# Side-chain recognition between a minibinder and a HicB-like antitoxin

The target is a HicB-like antitoxin domain-containing protein from Desulfovibrionaceae, with the sequence: MHYPIIIIADKARGGATIVAPDLPGLVTEGDSMEEALHNLQEAVELYLEDADHAPAPSSLDAIMNHEDVTVHGGVVAFADLDLSFLDRRPQKVTVSLPTGLLKHVDAAARKKGMTRSGFLAWSADLAMRQRRLY

The starting design is a minibinder of 92 residues: QKKEYEETYEEIIEQLFYKLLNSKYFQFVKSKRTSEFSEFYKIYDELIDMFDYLGNNPNLSYAEYRRLVLRILRYIQKLMREARRLYRKYKQ

Structure prediction before any mutation:
Amino acid sequence: MHYPIIIIADKARGGATIVAPDLPGLVTEGDSMEEALHNLQEAVELYLEDADHAPAPSSLDAIMNHEDVTVHGGVVAFADLDLSFLDRRPQKVTVSLPTGLLKHVDAAARKKGMTRSGFLAWSADLAMRQRRLY
Amino acid sequence: QKKEYEETYEEIIEQLFYKLLNSKYFQFVKSKRTSEFSEFYKIYDELIDMFDYLGNNPNLSYAEYRRLVLRILRYIQKLMREARRLYRKYKQ
């Protein structure tokens, strides 16, 4: 889903601040433009964690009139945000895992108060959030 | 005497700060009280200092006020991110 964003360069630090007008108060930063954009996806996920829906993206005209553009020299860009995390419908899948690993998984899941599926989903999310996995 | 933009920003800040405080991530980090979370508490104390500064300085120019508001909003987001990271690393 494409959302308009406003990028404000931090000339003193060499980094950037990103404002997402459709998510009021969402402000991310990074020591580089690349880091700031990388942090935006995580920030959106946290902002919308308990939401049922995301707000509709604003029009370009609405964003071009935003004070961060007109007064503070922000540059409009569009971010392709992955909103698939809002789709919480379970999908049944079949996987084959080593029997010993599954026993370990089930023991660890029980210790954390999770189902097998919950533990596997949690573990996958954790692994994918490591900086530049691949 | 408050300006309209102050009421708008303060409402947004209040909503997001309340979301932070009520999150399971923040509640976990607060409940642990461990020295391993000392950097998180330092960032939180800096946020509280910014709230105090805002309350003690009612006559900031719009430019000064906006810079402070954006810093507050960045800190709230940083704290939420760090709380989730600590929750995922240490919840056991």
């Amino acid at each position: 889903m494409h959302y308009p964003i406003i990028i404000i360069a931090d000339k003193a630090r060499g980094g950037a601040t990103i404002v997402a007008p459709d998510l009021p108060g969402l402000v991310t930063e990074g020591d580089s433009m690349e880091e700031a954009l990388h942090n935006l996806q995580e920030a959106v996920e946290l902002y919308l964690e308990d939401a049922d829906h995301a707000p509709a993206p604003s029009s370009l005209d609405a964003i071009m009139n935003h004070e961060d553009v007109t007064v503070h020299g922000g540059v409009v860009a569009f971010a392709d945000l992955d909103l698939s995390f809002l789709d919480r419908r379970p999908q049944k899948v079949t996987v084959s895992l080593p029997t010993g690993l599954l026993k370990h998984v089930d023991a660890a899941a029980r210790k954390k108060g999770m189902t097998r599926s919950g533990f596997l989903a949690w573990s996958a999310d954790l692994a994918m959030r490591q900086r530049r996995l691949y | 005497q408050k300006k309209e933009y102050e009421e708008t920003y303060e409402e947004i800040i209040e909503q997001l700060f309340y979301k932070l405080l009520n999150s399971k991530y923040f509640q976990f980090v607060k409940s642990k009280r461990t020295s391993e979370f000392s950097e998180f508490y330092k960032i939180y104390d800096e946020l509280i200092d910014m709230f105090d500064y805002l309350g003690n300085n009612p006559n900031l120019s719009y430019a000064e006020y906006r810079r402070l508001v954006l810093r507050i909003l960045r800190y709230i987001q940083k704290l939420m991110r760090e709380a989730r990271r600590l929750y995922r690393k240490y919840k056991q």

The site on the target centres on a largely nonpolar patch, formed by the loop from Pro24 to Leu26, the strand residue Val27, and the helical residues Ala43, Leu46 and Tyr47. Around it lie acidic side chains, including Glu29, Glu42, Glu45, Glu49, Glu67 and Asp68. The binder meets this surface mainly with its fourth helix, with further contacts from the first and second.

All target–binder complexes here are modelled, and the outcomes drawn from them are predictions, not measurements. Each variant makes one swap in the binder and is compared with the reference, the best design up to that point.

Variant 1. K24R, in the second helix, leaves the ranking about the same. The lysine only grazes the target's Glu49, whereas the arginine forms a salt bridge with it. An ion pair exposed to water often returns little more than it costs to desolvate and order, which may be the case here. The starting design remains the reference.

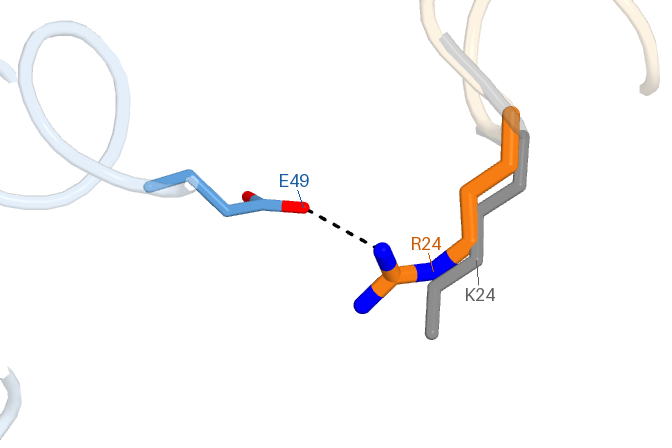
The K24R swap beside target Glu49, with the old side chain in gray, the new one in orange and the target in blue. Dashes in these pictures mark polar contacts in a single prediction; a bond that most other predictions lack is treated as absent in the text.

Variant 2. R66E, in the fourth helix, brings a large predicted loss. Binder Arg66 forms a salt bridge with the target's Asp68, and both hydrogen-bonds to and lies against its His72. With glutamate, the binder cannot be placed reliably on the target. The likely cause is repulsion, since the swap brings a carboxylate toward target Glu67 and Asp68. Arginine stays.

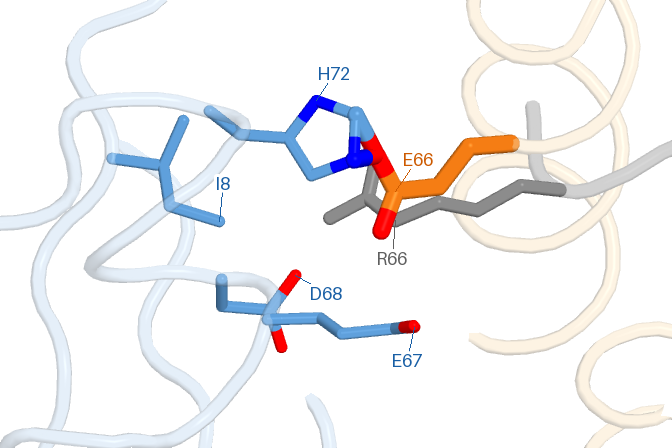
The R66E swap with target Ile8, Glu67, Asp68 and His72.

Variant 3. With L70M, one turn along the fourth helix, the design is expected to be a stronger binder. Leucine scarcely reaches the target's Val27, while methionine settles against it. The longer, unbranched side chain probably closes a gap over this nonpolar strand residue. Nearby, binder Arg66 shifts its packing from target His72 to Glu67. The swap is kept, and this variant becomes the reference.

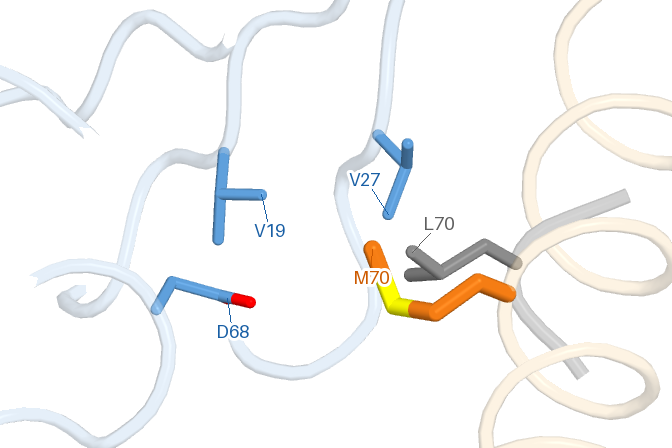
The L70M swap with target Val19, Val27 and Asp68.

Variant 4. L73A, in the middle of the fourth helix, ranks far lower. The leucine rests on the target's Gly25 and Val27, and alanine makes only glancing contact with either. Because glycine has no side chain, a partner must supply the bulk to cover it, and a lone methyl group presumably leaves a void. The swap is dropped.

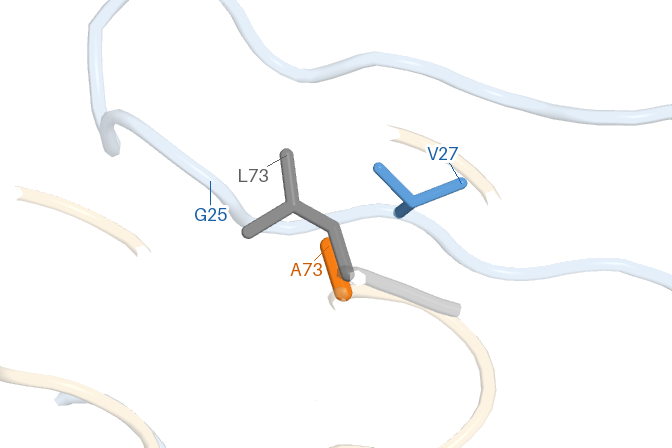
The L73A swap with target Gly25 and Val27.

Variant 5. R88Y, near the end of the fourth helix, yields neither a predicted gain nor a loss. The arginine lies against the target's Arg129, a like charge, whereas the tyrosine leans on target Trp122. Trading an apparent repulsion for an aromatic contact looks attractive, so the even result suggests that neither matters much at this edge of the site. The reference is unchanged.

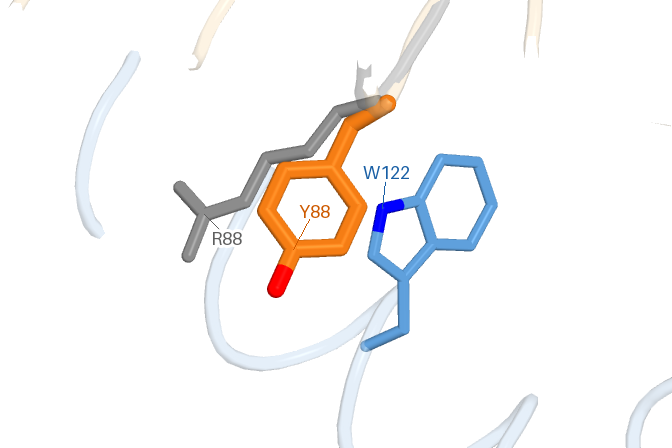
The R88Y swap beside target Trp122, with the old binder superimposed on the new pose.

Variant 6. L73V is expected to make a much weaker binder. Where leucine covers the target's Gly25 and Val27, the valine variant has no dependable bound arrangement. Valine is nonpolar too, but it is shorter, branches next to the backbone and is less at home in a helix. Hydrophobic character without the reach and shape of leucine seems insufficient, and leucine is retained.

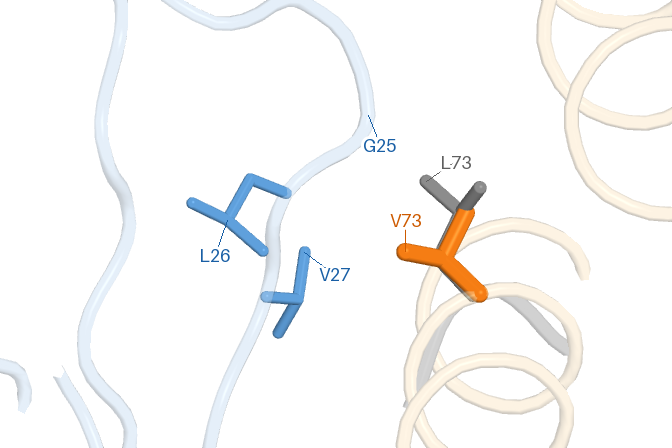
The L73V swap with target Gly25, Leu26 and Val27, the variant superimposed on the earlier design's pose.

Variant 7. R88E ranks level with the reference. Reversing the charge turns the like-charge encounter with target Arg129 into a salt bridge and adds contact with target Leu126, while binder Arg84 also comes to rest against Arg129. As with tyrosine, a better-looking contact at this peripheral position appears to be worth little. The swap is not carried forward.

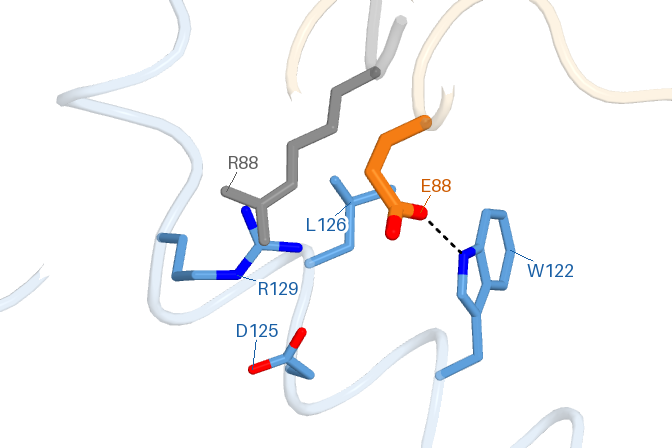
The R88E swap with target Trp122, Asp125, Leu126 and Arg129.

Variant 8. For L73N, the predicted loss is large. The leucine's fit against target Gly25 and Val27 gives way to a complex too uncertain for its contacts to be read. Asparagine resembles leucine in outline, but its amide needs hydrogen-bond partners once removed from water. Taken with alanine and valine, it suggests that this position requires both reach and a nonpolar surface. The reference keeps its leucine.

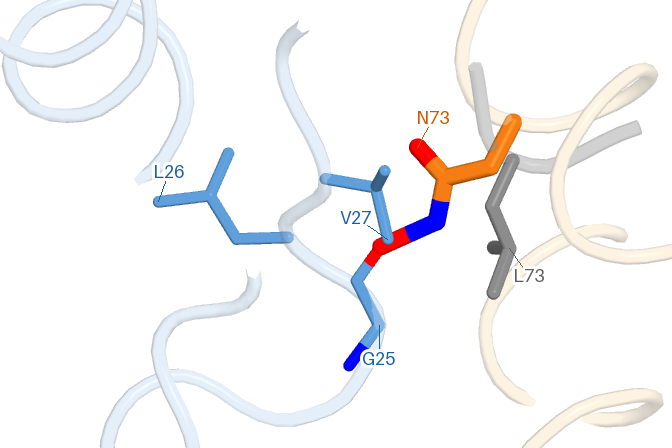
The L73N swap with target Gly25, Leu26 and Val27.

Variant 9. K78E, in the fourth helix, ranks lower. The lysine just brushes the target's Glu29, and the glutamate holds no lasting contact. Elsewhere, binder Arg66 loses its salt bridge and packing with target Glu67 and moves against His72, and binder Arg84 loses its salt bridge to target Glu45. Added negative charge facing an acidic surface may unsettle the helix well beyond the swapped residue. Lysine stays.

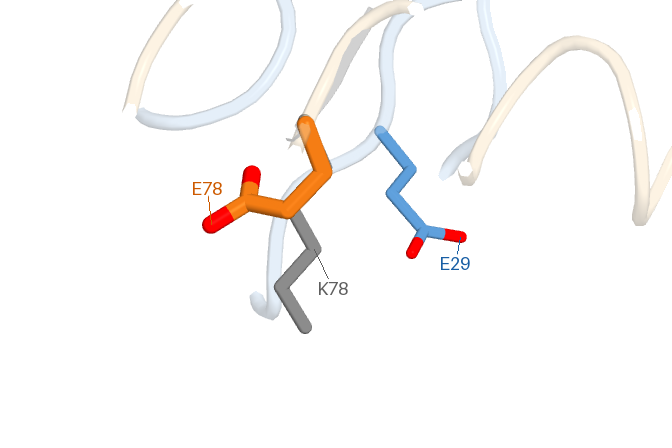
The K78E swap beside target Glu29.

Variant 10. R74I, also in the fourth helix, gives a predicted gain. The arginine lies across the target's Val27 and Glu29 and forms a salt bridge with the latter. Isoleucine gives up that bridge but stays in contact with both residues. A compact nonpolar side chain plausibly covers this strand at a lower cost in desolvation and lost flexibility. The variant becomes the reference, carrying Met70 and Ile74.

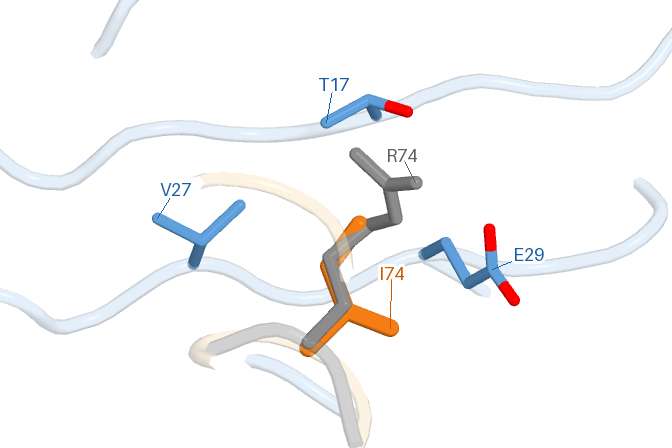
The R74I swap with target Thr17, Val27 and Glu29.

Variant 11. Q77F, a turn farther along the same helix, ranks higher. Glutamine contacts the target's Leu26 and Ala43, and phenylalanine keeps both while extending to Gly25 and Tyr47. The ring appears to fill the nonpolar hollow between the target's loop and helix, a setting less suited to a polar amide. Phe77 joins Met70 and Ile74 in the new reference.

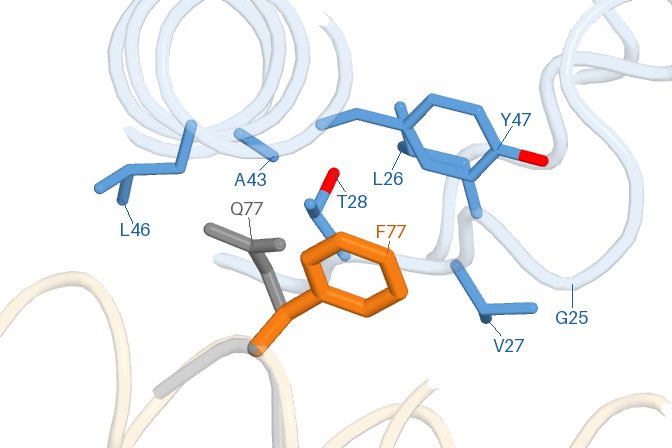
The Q77F swap with surrounding target residues, including Gly25, Leu26, Ala43 and Tyr47.

Variant 12. Q15A, in the first helix, makes no appreciable difference to predicted binding. Neither side chain keeps a contact with the target. The salt bridge that binder Lys78 makes with target Glu29 in the reference disappears without evident cost, which suggests that the loss with K78E owes more to the added acid than to a missing partner for Glu29. The reference stands.

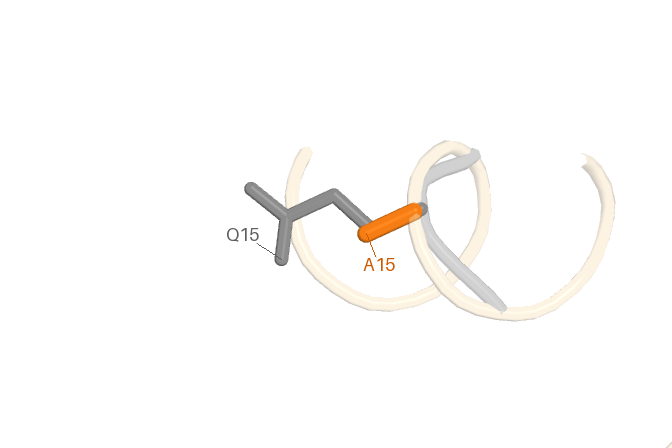
The Q15A swap, with no target residue near enough to be drawn.

Variant 13. Y62H, at the start of the fourth helix, ranks alongside the reference. Tyrosine hydrogen-bonds to the target's Glu67 and also lies against it, while the smaller histidine preserves only the hydrogen bond. The extra packing therefore seems dispensable. Since both residues make the bond, its own value is untested. Tyrosine is retained.

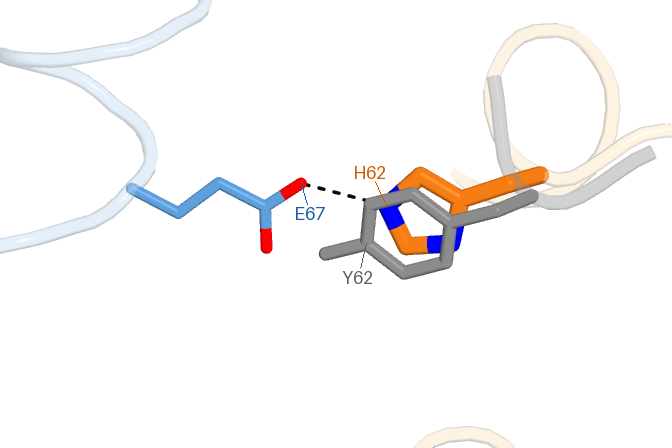
The Y62H swap beside target Glu67.

Variant 14. With R66Y, the design is expected to bind about as well as before. In the reference, the arginine forms salt bridges with target Glu67 and Asp68 and rests on His72. Tyrosine keeps the His72 contact and offers Asp68 a hydrogen bond instead. A neutral donor apparently serves as well as a cation, supporting the view that R66E suffers from its negative charge. The swap is not adopted.

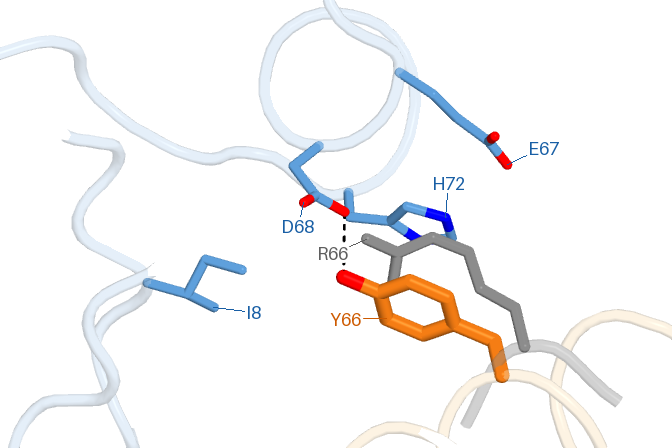
The R66Y swap with target Ile8, Glu67, Asp68 and His72.

Variant 15. R88E, now made in a reference containing Ile74 and Phe77, again leaves the ranking essentially unchanged. The arginine's contact with target Arg129 is replaced this time by a hydrogen bond to Trp122 and packing against Leu126, with the like charge of target Asp125 close by. Binder Lys19 gains a hydrogen bond to the backbone of target Leu46, while binder Arg66 and Lys78 lose their respective contacts with target His72 and Glu29. That glutamate finds different partners to the same effect suggests a loosely held position. The reference stays as it is.

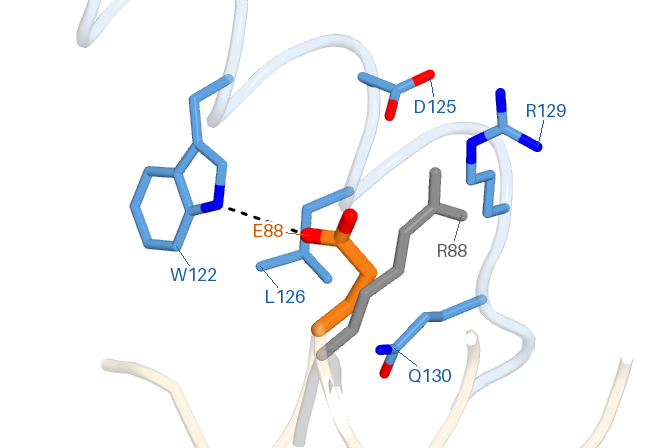
The R88E swap with target Trp122, Asp125, Leu126, Arg129 and Gln130.

Variant 16. Y75S, in the fourth helix, produces no clear predicted change. Although the position adjoins binder Ile74, neither tyrosine nor serine engages the target steadily, probably because consecutive residues of a helix point about a hundred degrees apart. Binder Lys19 again gains its hydrogen bond to the backbone of target Leu46, and binder Lys78 loses its bridge to target Glu29. The swap is set aside.

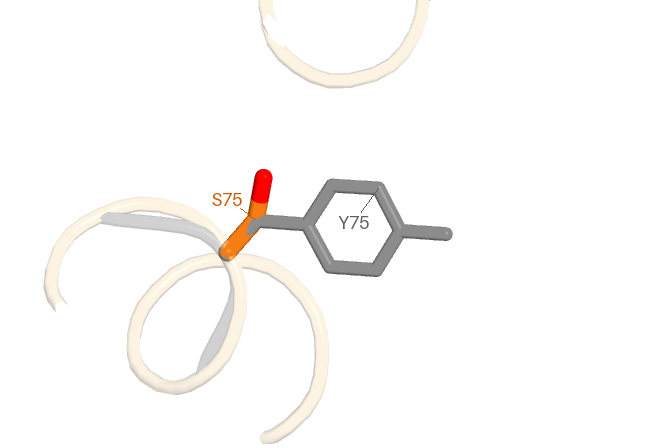
The Y75S swap, with the old binder superimposed on the new pose and no target residue near enough to be drawn.

Variant 17. I12V, in the first helix, ranks about even with the reference. Isoleucine sits against the target's Pro24, and the shorter valine only skims Pro24 and Gly25. The contrast with L73V is instructive: the loss of one carbon is tolerated here, so this contact probably bears much less of the load. Isoleucine remains.

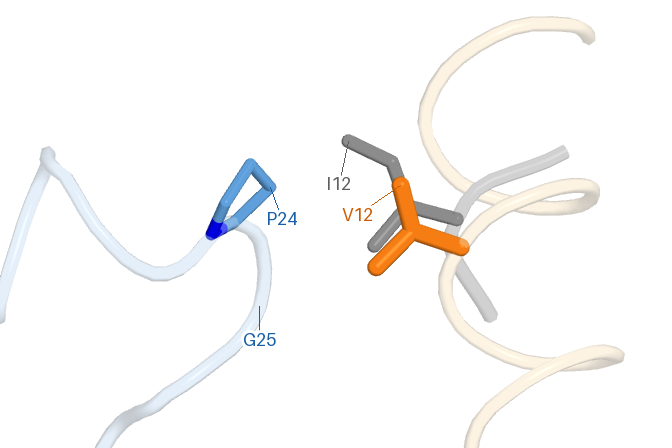
The I12V swap with target Pro24 and Gly25.

Variant 18. F77Y is expected to give a far weaker binder. Tyrosine touches the same target residues as phenylalanine, namely Gly25, Leu26, Ala43 and Tyr47, so the contacts alone do not explain the result. One reasonable inference is that the added hydroxyl crowds a snug hollow, or is buried there without a hydrogen-bond partner. Phenylalanine is kept.

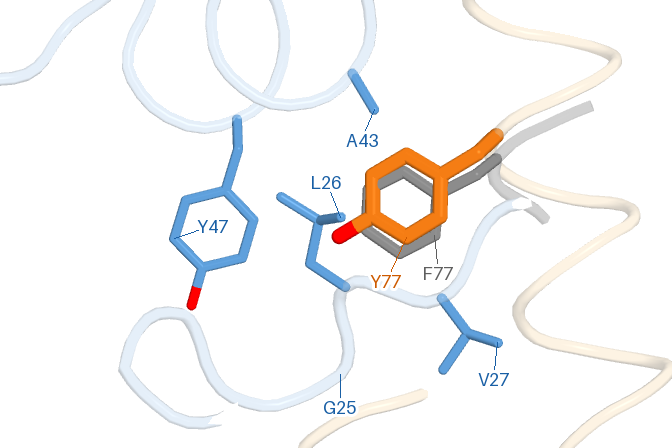
The F77Y swap with target Gly25, Leu26, Val27, Ala43 and Tyr47.

Variant 19. I12W ranks neither higher nor lower to any clear degree. Tryptophan keeps the isoleucine's contact with target Pro24 and spreads onto Gly25, while binder Arg66 loses its salt bridge to target Glu67. With a smaller and a much larger side chain both accepted, this position appears to have room to spare and little to gain from filling it. The reference is unchanged.

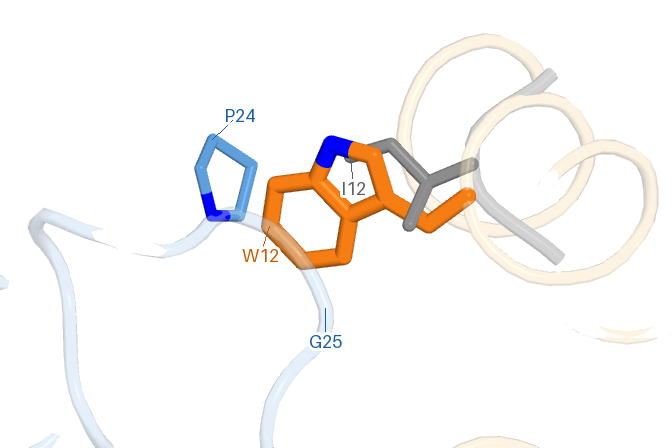
The I12W swap with target Pro24 and Gly25.

The best design overall is variant 11, which combines L70M, R74I and Q77F. It ranks far higher than the starting design, and its interface is predicted with confidence.

Its sequence is: QKKEYEETYEEIIEQLFYKLLNSKYFQFVKSKRTSEFSEFYKIYDELIDMFDYLGNNPNLSYAEYRRLVMRILIYIFKLMREARRLYRKYKQ

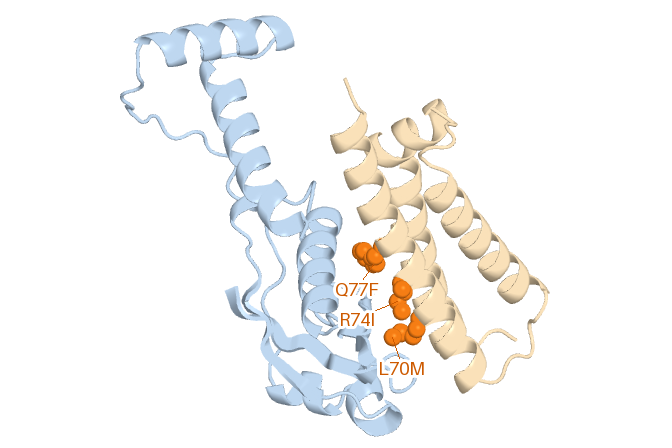
The final complex, with the target in pale blue, the binder in pale orange and the side chains changed by L70M, R74I and Q77F as orange spheres.

The predictions favor a binder that lays a continuous nonpolar stripe along its fourth helix, at positions 70, 73, 74 and 77. Methionine at 70 and isoleucine at 74 cover the target's Val27, leucine at 73 spans its Gly25 and Val27, and phenylalanine at 77 fits between its loop and the helix bearing Ala43 and Tyr47. Positions 73 and 77 look especially exacting: a shorter or polar side chain at 73, or a hydroxyl on the ring at 77, brings a large predicted loss.

Around that stripe, the predictions favor side chains compatible with an acidic rim. In the final model, binder Arg66 pairs with target Glu67 and Asp68, binder Arg71 and Lys78 with target Glu29, and binder Arg81 and Arg84 with target Glu42. Individual salt bridges seem negotiable, since tyrosine serves at 66 and isoleucine outranks arginine at 74, but glutamate at 66 or 78 is to be avoided. Binder positions 12, 15, 24, 62, 75 and 88 tolerate the swaps tried without benefiting from them. The predicted gains against this target come from close nonpolar fit at the centre of the site.